Nanobody design against a bacterial plasmid stabilization protein

The target is a plasmid stabilization protein from bacteria: MYTIVVSHSAEKDLERLPNAILKRVVIAIDGLASEPRPSGCKKLKGEKEQLYRVRIGDYRIIYMIADKIQVVDIRRIRHRKEVYE

The starting nanobody, numbered sequentially along its chain: QVQLVESGGGLVQAGDSLTLSCAASGRTDSIIGLGWFRQHPGKEREFVASIIKAIGITYYADSVKGRFTISRDDVKNMVYLQMNSLKPEDTAVYYCAADSKDSDNDNFGYFPYWGQGTQVTVSS

This is the structural model for those sequences.
Amino acid sequence: MYTIVVSHSAEKDLERLPNAILKRVVIAIDGLASEPRPSGCKKLKGEKEQLYRVRIGDYRIIYMIADKIQVVDIRRIRHRKEVYE
Amino acid sequence: QVQLVESGGGLVQAGDSLTLSCAASGRTDSIIGLGWFRQHPGKEREFVASIIKAIGITYYADSVKGRFTISRDDVKNMVYLQMNSLKPEDTAVYYCAADSKDSDNDNFGYFPYWGQGTQVTVSS
């Protein structure tokens, strides 16, 4: 089981989500603790860090995986129109 | 599939503190959110506080911000409501509530599982 940590930016992002999306995002985040690389995750190119994203409706959960210490760091939850790539 | 039992209610005076406890049992690994609601006599239940289990983010009704604190103990499957600076208008039946990833409601904030309620009475 990985430990989930949430960045300050992701906390603020969560506060802005519609309730139905919030529930789906929370369920997805909970699932990352047992499987940090679920089906449909994508590693983001062009980043120095090992960043991943999963899709929840029109939103993306952006996170980093630190396998050696078994941490999933939730970095942002962004609407797809806010994500440049 | 999730059972909730509240405790800690009682009669106190204005300005006092009181801690409510809620024990969760059954399929507690499916719980994604825990909360407290209250019902004043003759009124509908109203939201008090909630916590997202996996990440610990909390929400409060404006009427209790700064006075009430929700917390959890995942090892004991407990959720708590610390109530400080109690006022007579806090008099109500307090309910523990839970949402699970197995429920068929897709909105966070709709809680399908409820305890029996515990009475809190604050005298002036």
């Amino acid at each position: 089981m990985y430990t989930i940590v949430v960045s300050h930016s992701a906390e603020k992002d969560l506060e802005r989500l519609p309730n139905a999306i919030l529930k789906r995002v929370v369920i997805a985040i909970d699932g990352l603790a047992s499987e940090p690389r679920p089906s449909g995750c994508k590693k983001l190119k062009g980043e120095k860090e090992q960043l991943y994203r999963v899709r929840i409706g029109d939103y993306r959960i952006i996170y980093m995986i630190a396998d050696k210490i078994q941490v999933v760091d939730i970095r942002r939850i962004r609407h797809r129109k806010e994500v440049y790539e | 599939q999730v059972q909730l039992v509240e405790s800690g209610g009682g009669l106190v005076q204005a300005g006092d503190s009181l801690t409510l406890s809620c024990a969760a049992s059954g399929r507690t690994d499916s719980i994604i959110g825990l909360g407290w609601f209250r019902q004043h006599p003759g009124k509908e239940r109203e939201f008090v506080a909630s916590i997202i289990k996996a990440i610990g983010i909390t929400y409060y009704a404006d009427s209790v911000k700064g006075r009430f604190t929700i917390s959890r103990d995942d090892v004991k499957n407990m959720v708590y409501l610390q109530m400080n600076s109690l006022k007579p208008e806090d008099t109500a039946v307090y309910y523990c509530a839970a949402d699970s990833k197995d429920s068929d409601n897709d909105n966070f904030g709709y809680f399908p599982y409820w305890g029996q309620g515990t009475q809190v009475t604050v005298s002036s």

All structures and binding effects described here are computed predictions, not measurements.

1. D99L replaces a CDR3 aspartate that forms a salt bridge with K23 on a target helix. The change is expected to hurt relative to the parent (the best design so far, here the starting one) and is dropped. The model cannot place the variant reliably, probably because leucine offers the lysine's positive charge no partner.

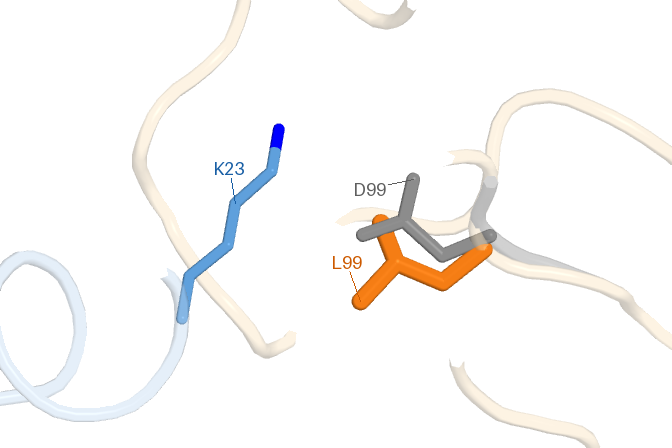
D99L beside target K23, with the old side chain gray, the new one orange and the target blue. In every panel, a dashed line is a polar contact in that particular model; the text counts only contacts that most of the models share.

2. D106P+N107E alters two CDR3 residues that only graze the target, both at A20 and K23, and N107 also at N19. Predicted affinity rises, and this design becomes the parent. P106 stays peripheral, while E107 rests against target N19 and A20. Binder I55 also gains target I29, and binder F108 gains target V26. Proline may stiffen the loop in a useful shape, but neither change is tested alone.

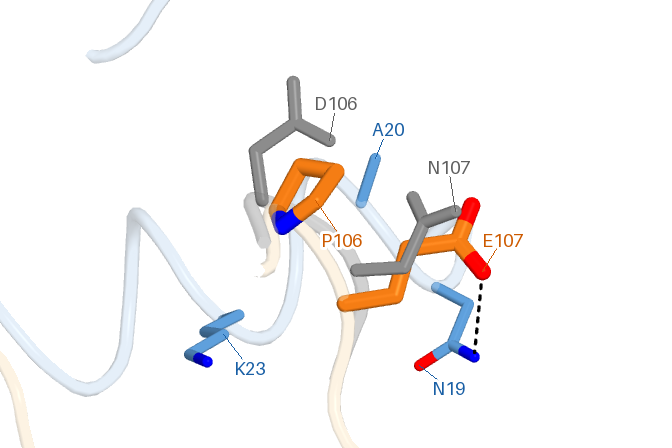
D106P+N107E near target N19, A20 and K23.

3. D99P again replaces the aspartate paired with target K23. Predicted affinity falls steeply, no dependable binding mode emerges, and the parent stays. Proline removes the charge and also restricts the backbone, which may explain why it appears costlier than leucine.

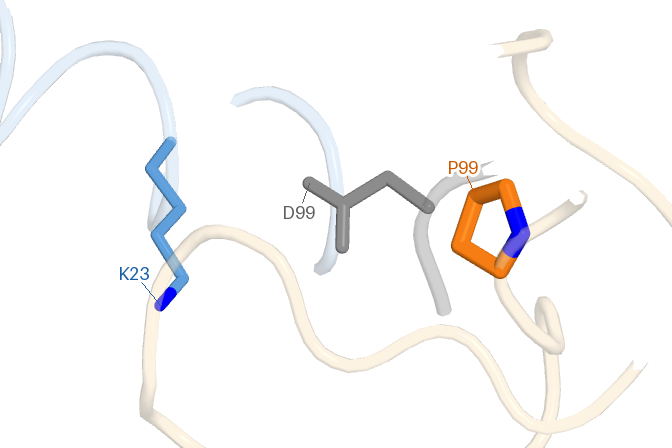
D99P next to target K23.

4. I32Y+I55E changes I32 in CDR1, which lies against target K23 and I27, and I55 in CDR2, which touches target V6, L14 and I29. The pair is expected to hurt badly and is discarded. The complex is too uncertain to read contacts from. Tyrosine may be too bulky, and glutamate puts a charge against a hydrophobic patch, so either could be responsible.

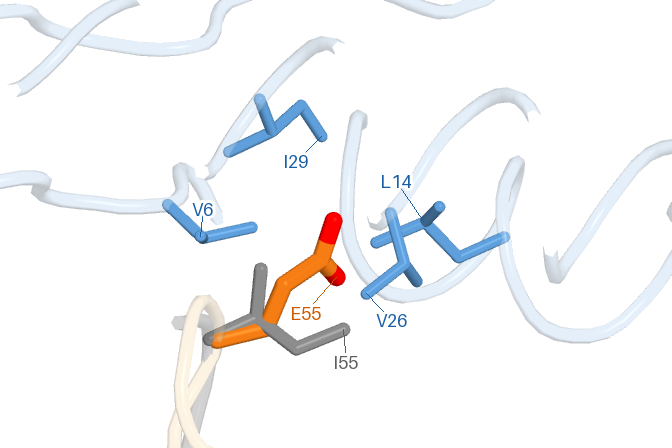
I55E, overlaid on the parent's pose, with target V6, L14, V26 and I29.

5. I52V+N105M shortens a CDR2 side chain on target V26 and replaces a CDR3 residue that makes a backbone hydrogen bond to target K23. Predicted affinity falls, so neither change is kept. Both new residues preserve those contacts, but binder S103 loses its hydrogen bond to target K23, and binder F108 leaves target L22 and V26. The cost seems to lie in a shift of the neighbouring CDR3 residues.

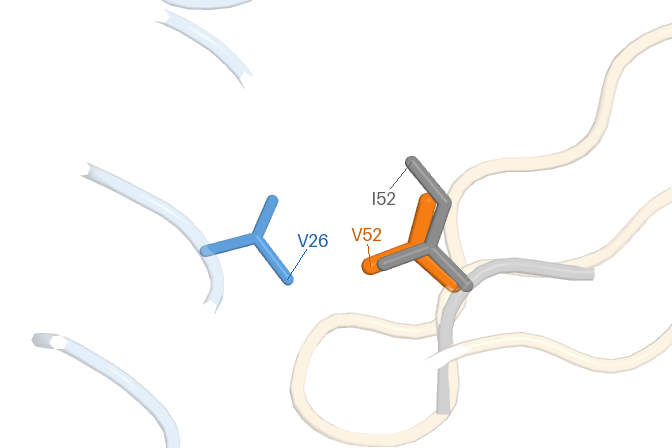
I52V against target V26.

6. Y59D+N105Y replaces a CDR2 tyrosine that brushes target L22, along with the asparagine bonded to target K23. Predicted affinity holds about level, and the parent is retained. D59 has no lasting contact, while Y105 keeps the backbone hydrogen bond. Y59 probably contributes little, and a bond made through the backbone can survive a change of side chain.

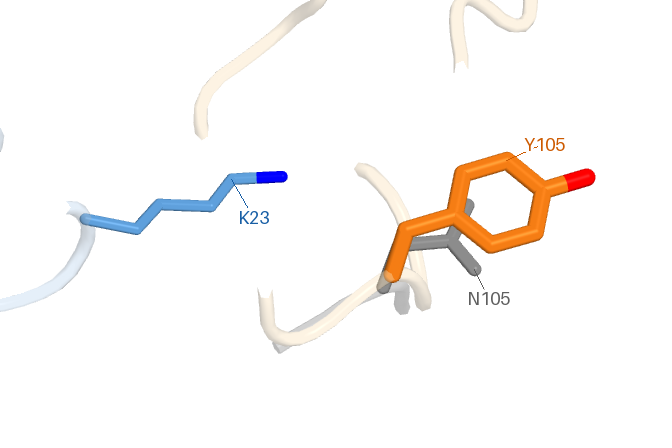
N105Y beside target K23.

7. F108G removes the CDR3 ring that covers target L22, K23 and V26. This is expected to hurt severely, and it is not carried forward. The model no longer settles on a clear complex. Glycine leaves the hydrophobic surface uncovered and loosens the loop, suggesting that a large nonpolar side chain here anchors the binder.

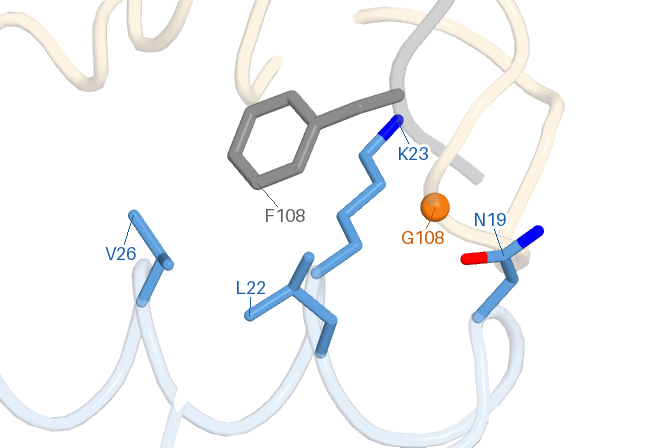
F108G with target N19, L22, K23 and V26.

8. I52V+D99E trims the residue on target V26 and lengthens the acid paired with target K23. Little change in affinity is predicted, so the parent stands. V52 still touches V26, but E99 only skims K23. Binder F108 gains a backbone hydrogen bond to target N19, while binder S103 loses its bond to target K23 and binder E107 leaves target A20. Valine appears tolerable at 52, and the retained negative charge at 99 may still suit the lysine from further away.

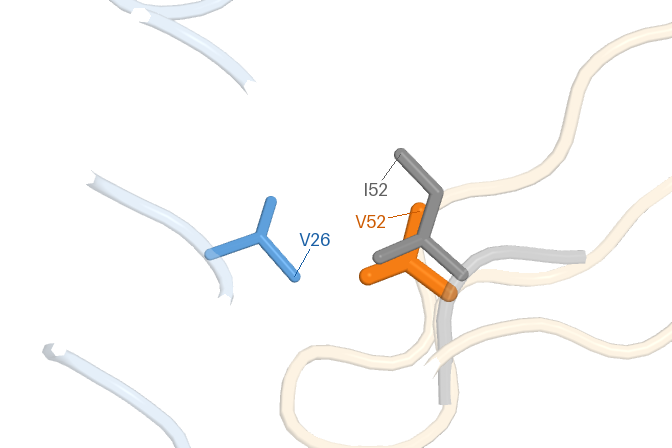
I52V next to target V26.

9. P106T+F108N replaces the proline at the edge of target A20 and K23, and the ring on target L22, K23 and V26. A large fall in affinity is predicted, and the pair is dropped. Its placement on the target is uncertain. Polar asparagine is a poor match for a hydrophobic patch, in keeping with the glycine result, though losing the proline may add to the cost.

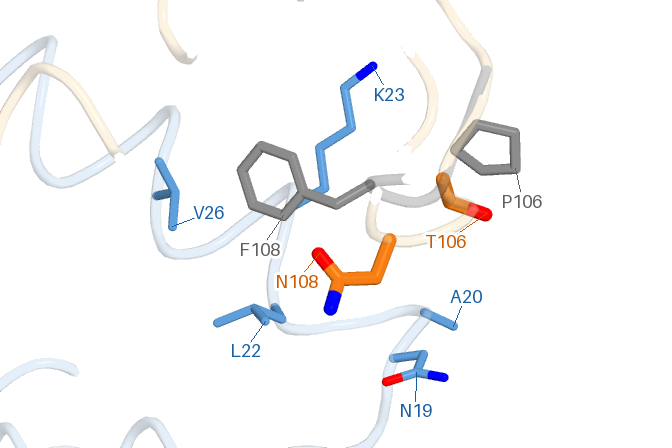
P106T+F108N near target N19, A20, L22, K23 and V26.

10. K101R+F108L changes a CDR3 lysine lying along target I27, and the same ring on target L22, K23 and V26. The pair is expected neither to help nor to hurt, and is not adopted. R101 keeps I27 and forms a salt bridge with target D30, while L108 holds L22 and K23 but misses V26. Leucine probably supplies enough hydrophobic bulk here, although the arginine could be masking a loss.

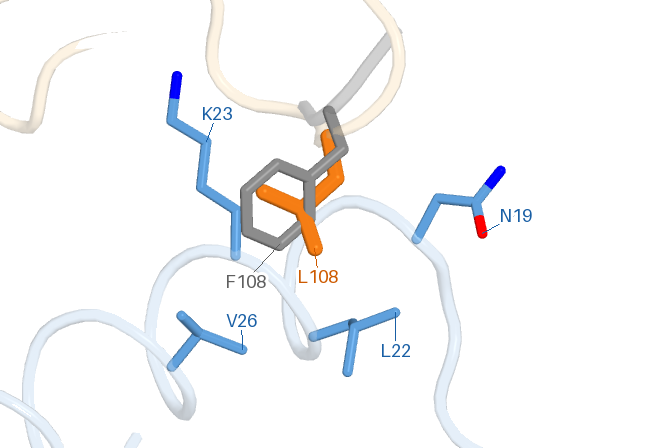
F108L with target N19, L22, K23 and V26.

11. D99Q+S103D alters two CDR3 partners of target K23, the first held by a salt bridge and the second by a hydrogen bond. The combination is expected to help and becomes the parent. Q99 makes no persistent contact, and D103 takes over the salt bridge. Predicted affinity rises even though binder I55 loses target I29 and binder E107 loosens from target N19. The lysine seems to want an acidic partner, which need not sit at 99.

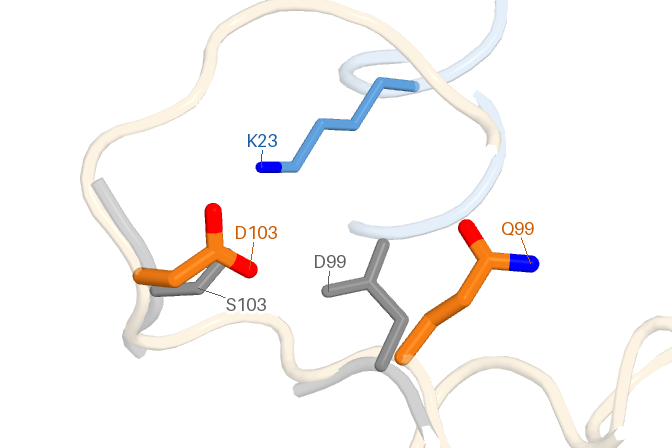
D99Q+S103D around target K23.

12. A54V enlarges a CDR2 residue that touches target D30. Predicted affinity is essentially unchanged, and alanine stays. V54 adds target I4 and I29, and binder E107 regains target N19. There is evidently room for valine, but the contacts do not explain why it brings no predicted gain.

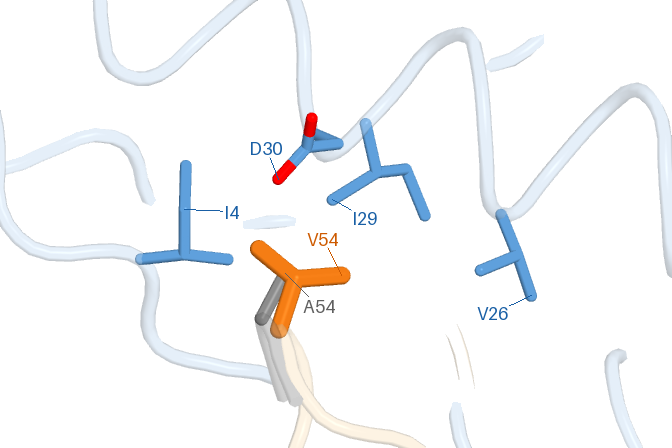
A54V among target I4, V26, I29 and D30.

13. D103G+N105R replaces the salt bridge partner of target K23 and the residue that bonds to it through the backbone. Predicted affinity falls sharply, and both changes are discarded. No trustworthy arrangement of the complex is found. With Q99 inherited, the lysine now loses its acidic partner and may face a repelling arginine, though the two effects cannot be separated.

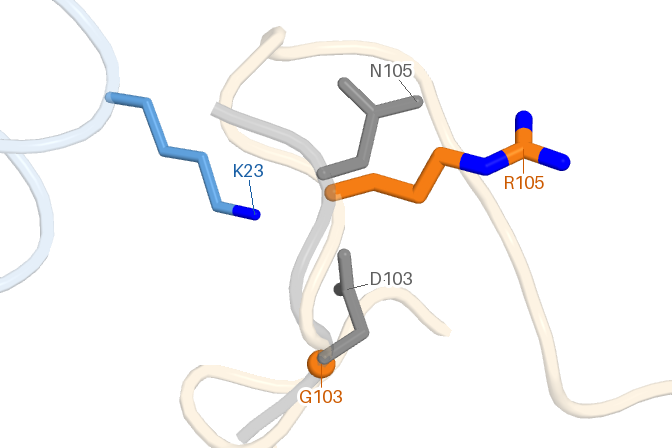
D103G+N105R beside target K23.

14. G33L adds a side chain to a CDR1 position with no regular target contact. It is expected to help greatly, and this design is the new parent. L33 does not engage the target either, but binder D103 gains a backbone hydrogen bond to target K23. Leucine may support the loops from within the nanobody, or restrain a backbone that glycine leaves flexible. The contacts alone hardly account for so large an effect.

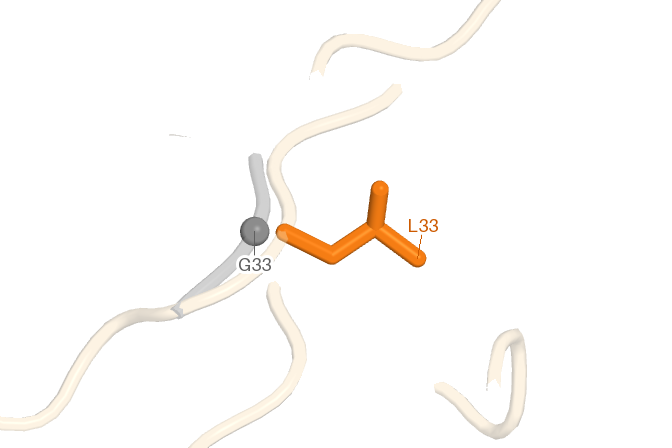
G33L, with no target residue close enough to be drawn.

15. I32L+F108L changes the isoleucine on target K23 and I27, and the phenylalanine that covers target L22, K23 and V26 and makes a backbone hydrogen bond to N19. Predicted affinity falls a long way, so the parent is kept. L32 trades I27 for V26, and L108 retains only L22 and K23. Binder K101 also leaves target I27 and binder D103 loses its backbone bond, although binder E107 settles onto target N19 and A20. Since F108L is tolerated in design 10, the shape of residue 32 is a suspect, but the parent and accompanying change both differ.

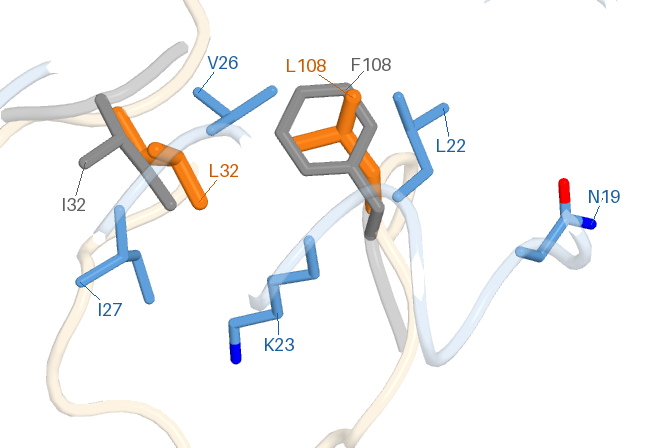
I32L+F108L with target N19, L22, K23, V26 and I27.

16. K101V+E107H replaces the lysine, which in this parent touches target I27 and pairs with D30, and a glutamate lightly touching target N19 and K23. The design is expected to hurt substantially and is set aside. V101 keeps I27 without the salt bridge, while H107 lies against N19 and hydrogen bonds to it. The new bond probably cannot repay the loss of two charges, one facing D30 and one near K23.

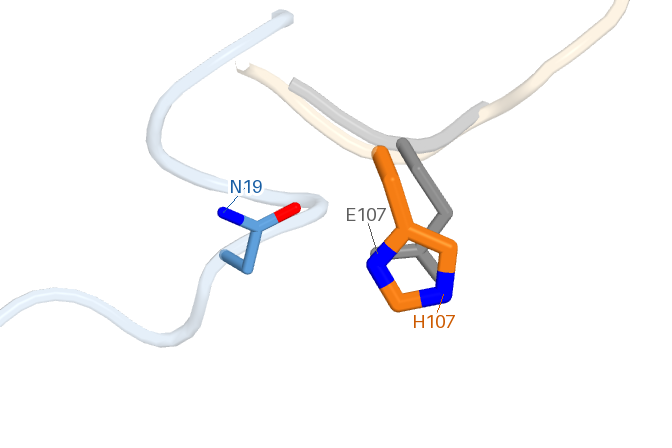
E107H next to target N19.

17. I32D puts an acid in place of the side chain resting on target K23 and I27. Predicted affinity falls heavily, and the change is dropped. The model gives no convincing complex. Although a lysine is nearby, this position probably needs to cover its hydrocarbon stem and I27, which a short, charged side chain does poorly.

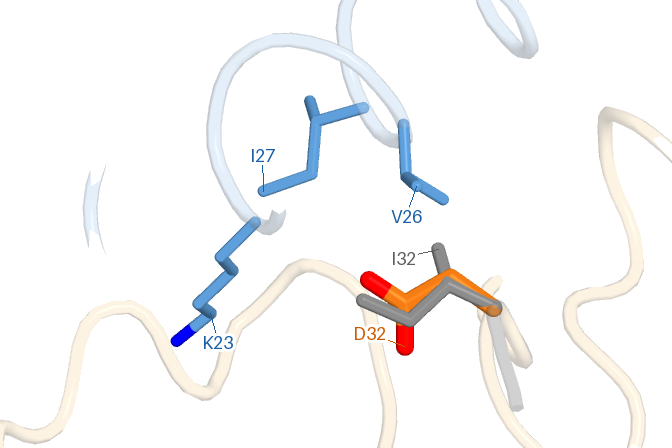
I32D, overlaid on the parent's pose, with target K23, V26 and I27.

The best overall is design 14, which carries G33L+D99Q+S103D+D106P+N107E. Its interface is modelled with confidence, and its predicted affinity is far above that of the starting nanobody.

Its sequence is: QVQLVESGGGLVQAGDSLTLSCAASGRTDSIILLGWFRQHPGKEREFVASIIKAIGITYYADSVKGRFTISRDDVKNMVYLQMNSLKPEDTAVYYCAAQSKDDDNPEFGYFPYWGQGTQVTVSS

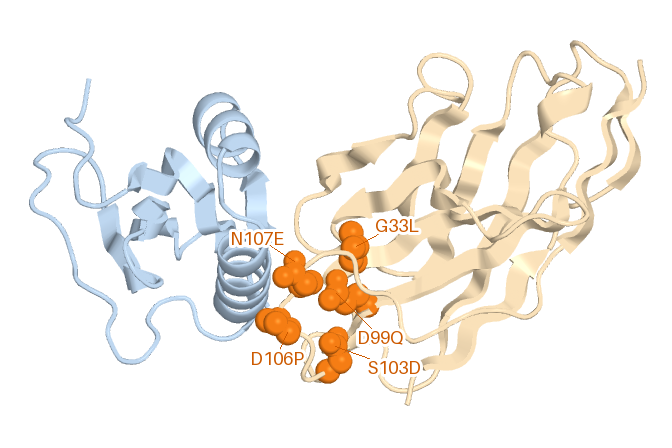
The final complex, with the target pale blue, the binder pale orange and the changed side chains as orange spheres.

The predictions favor a binder that combines hydrophobic cover of the target's helical face with well-placed charges. Binder F108 covers target L22, K23 and V26, and a large nonpolar residue is preferred there, with leucine tolerated in only one of two settings. Isoleucine is the best residue tried at binder position 32, over target K23 and I27. In CDR2, binder I52 meets target V26, I55 meets the strand residues I4 and V6, and A54 and I57 touch D30 and E11 respectively.

Target K23 is best served by an acid at binder position 103, together with backbone hydrogen bonds from 103 and 105. A long basic side chain at binder position 101 suits target I27 and D30. The predictions also favor leucine at 33, despite its lack of target contact, and the pair P106 and E107. They argue against small or polar residues at 108, an acid at 32, proline at 99, and combinations that put charge at 55 or leave target K23 or D30 without an oppositely charged partner.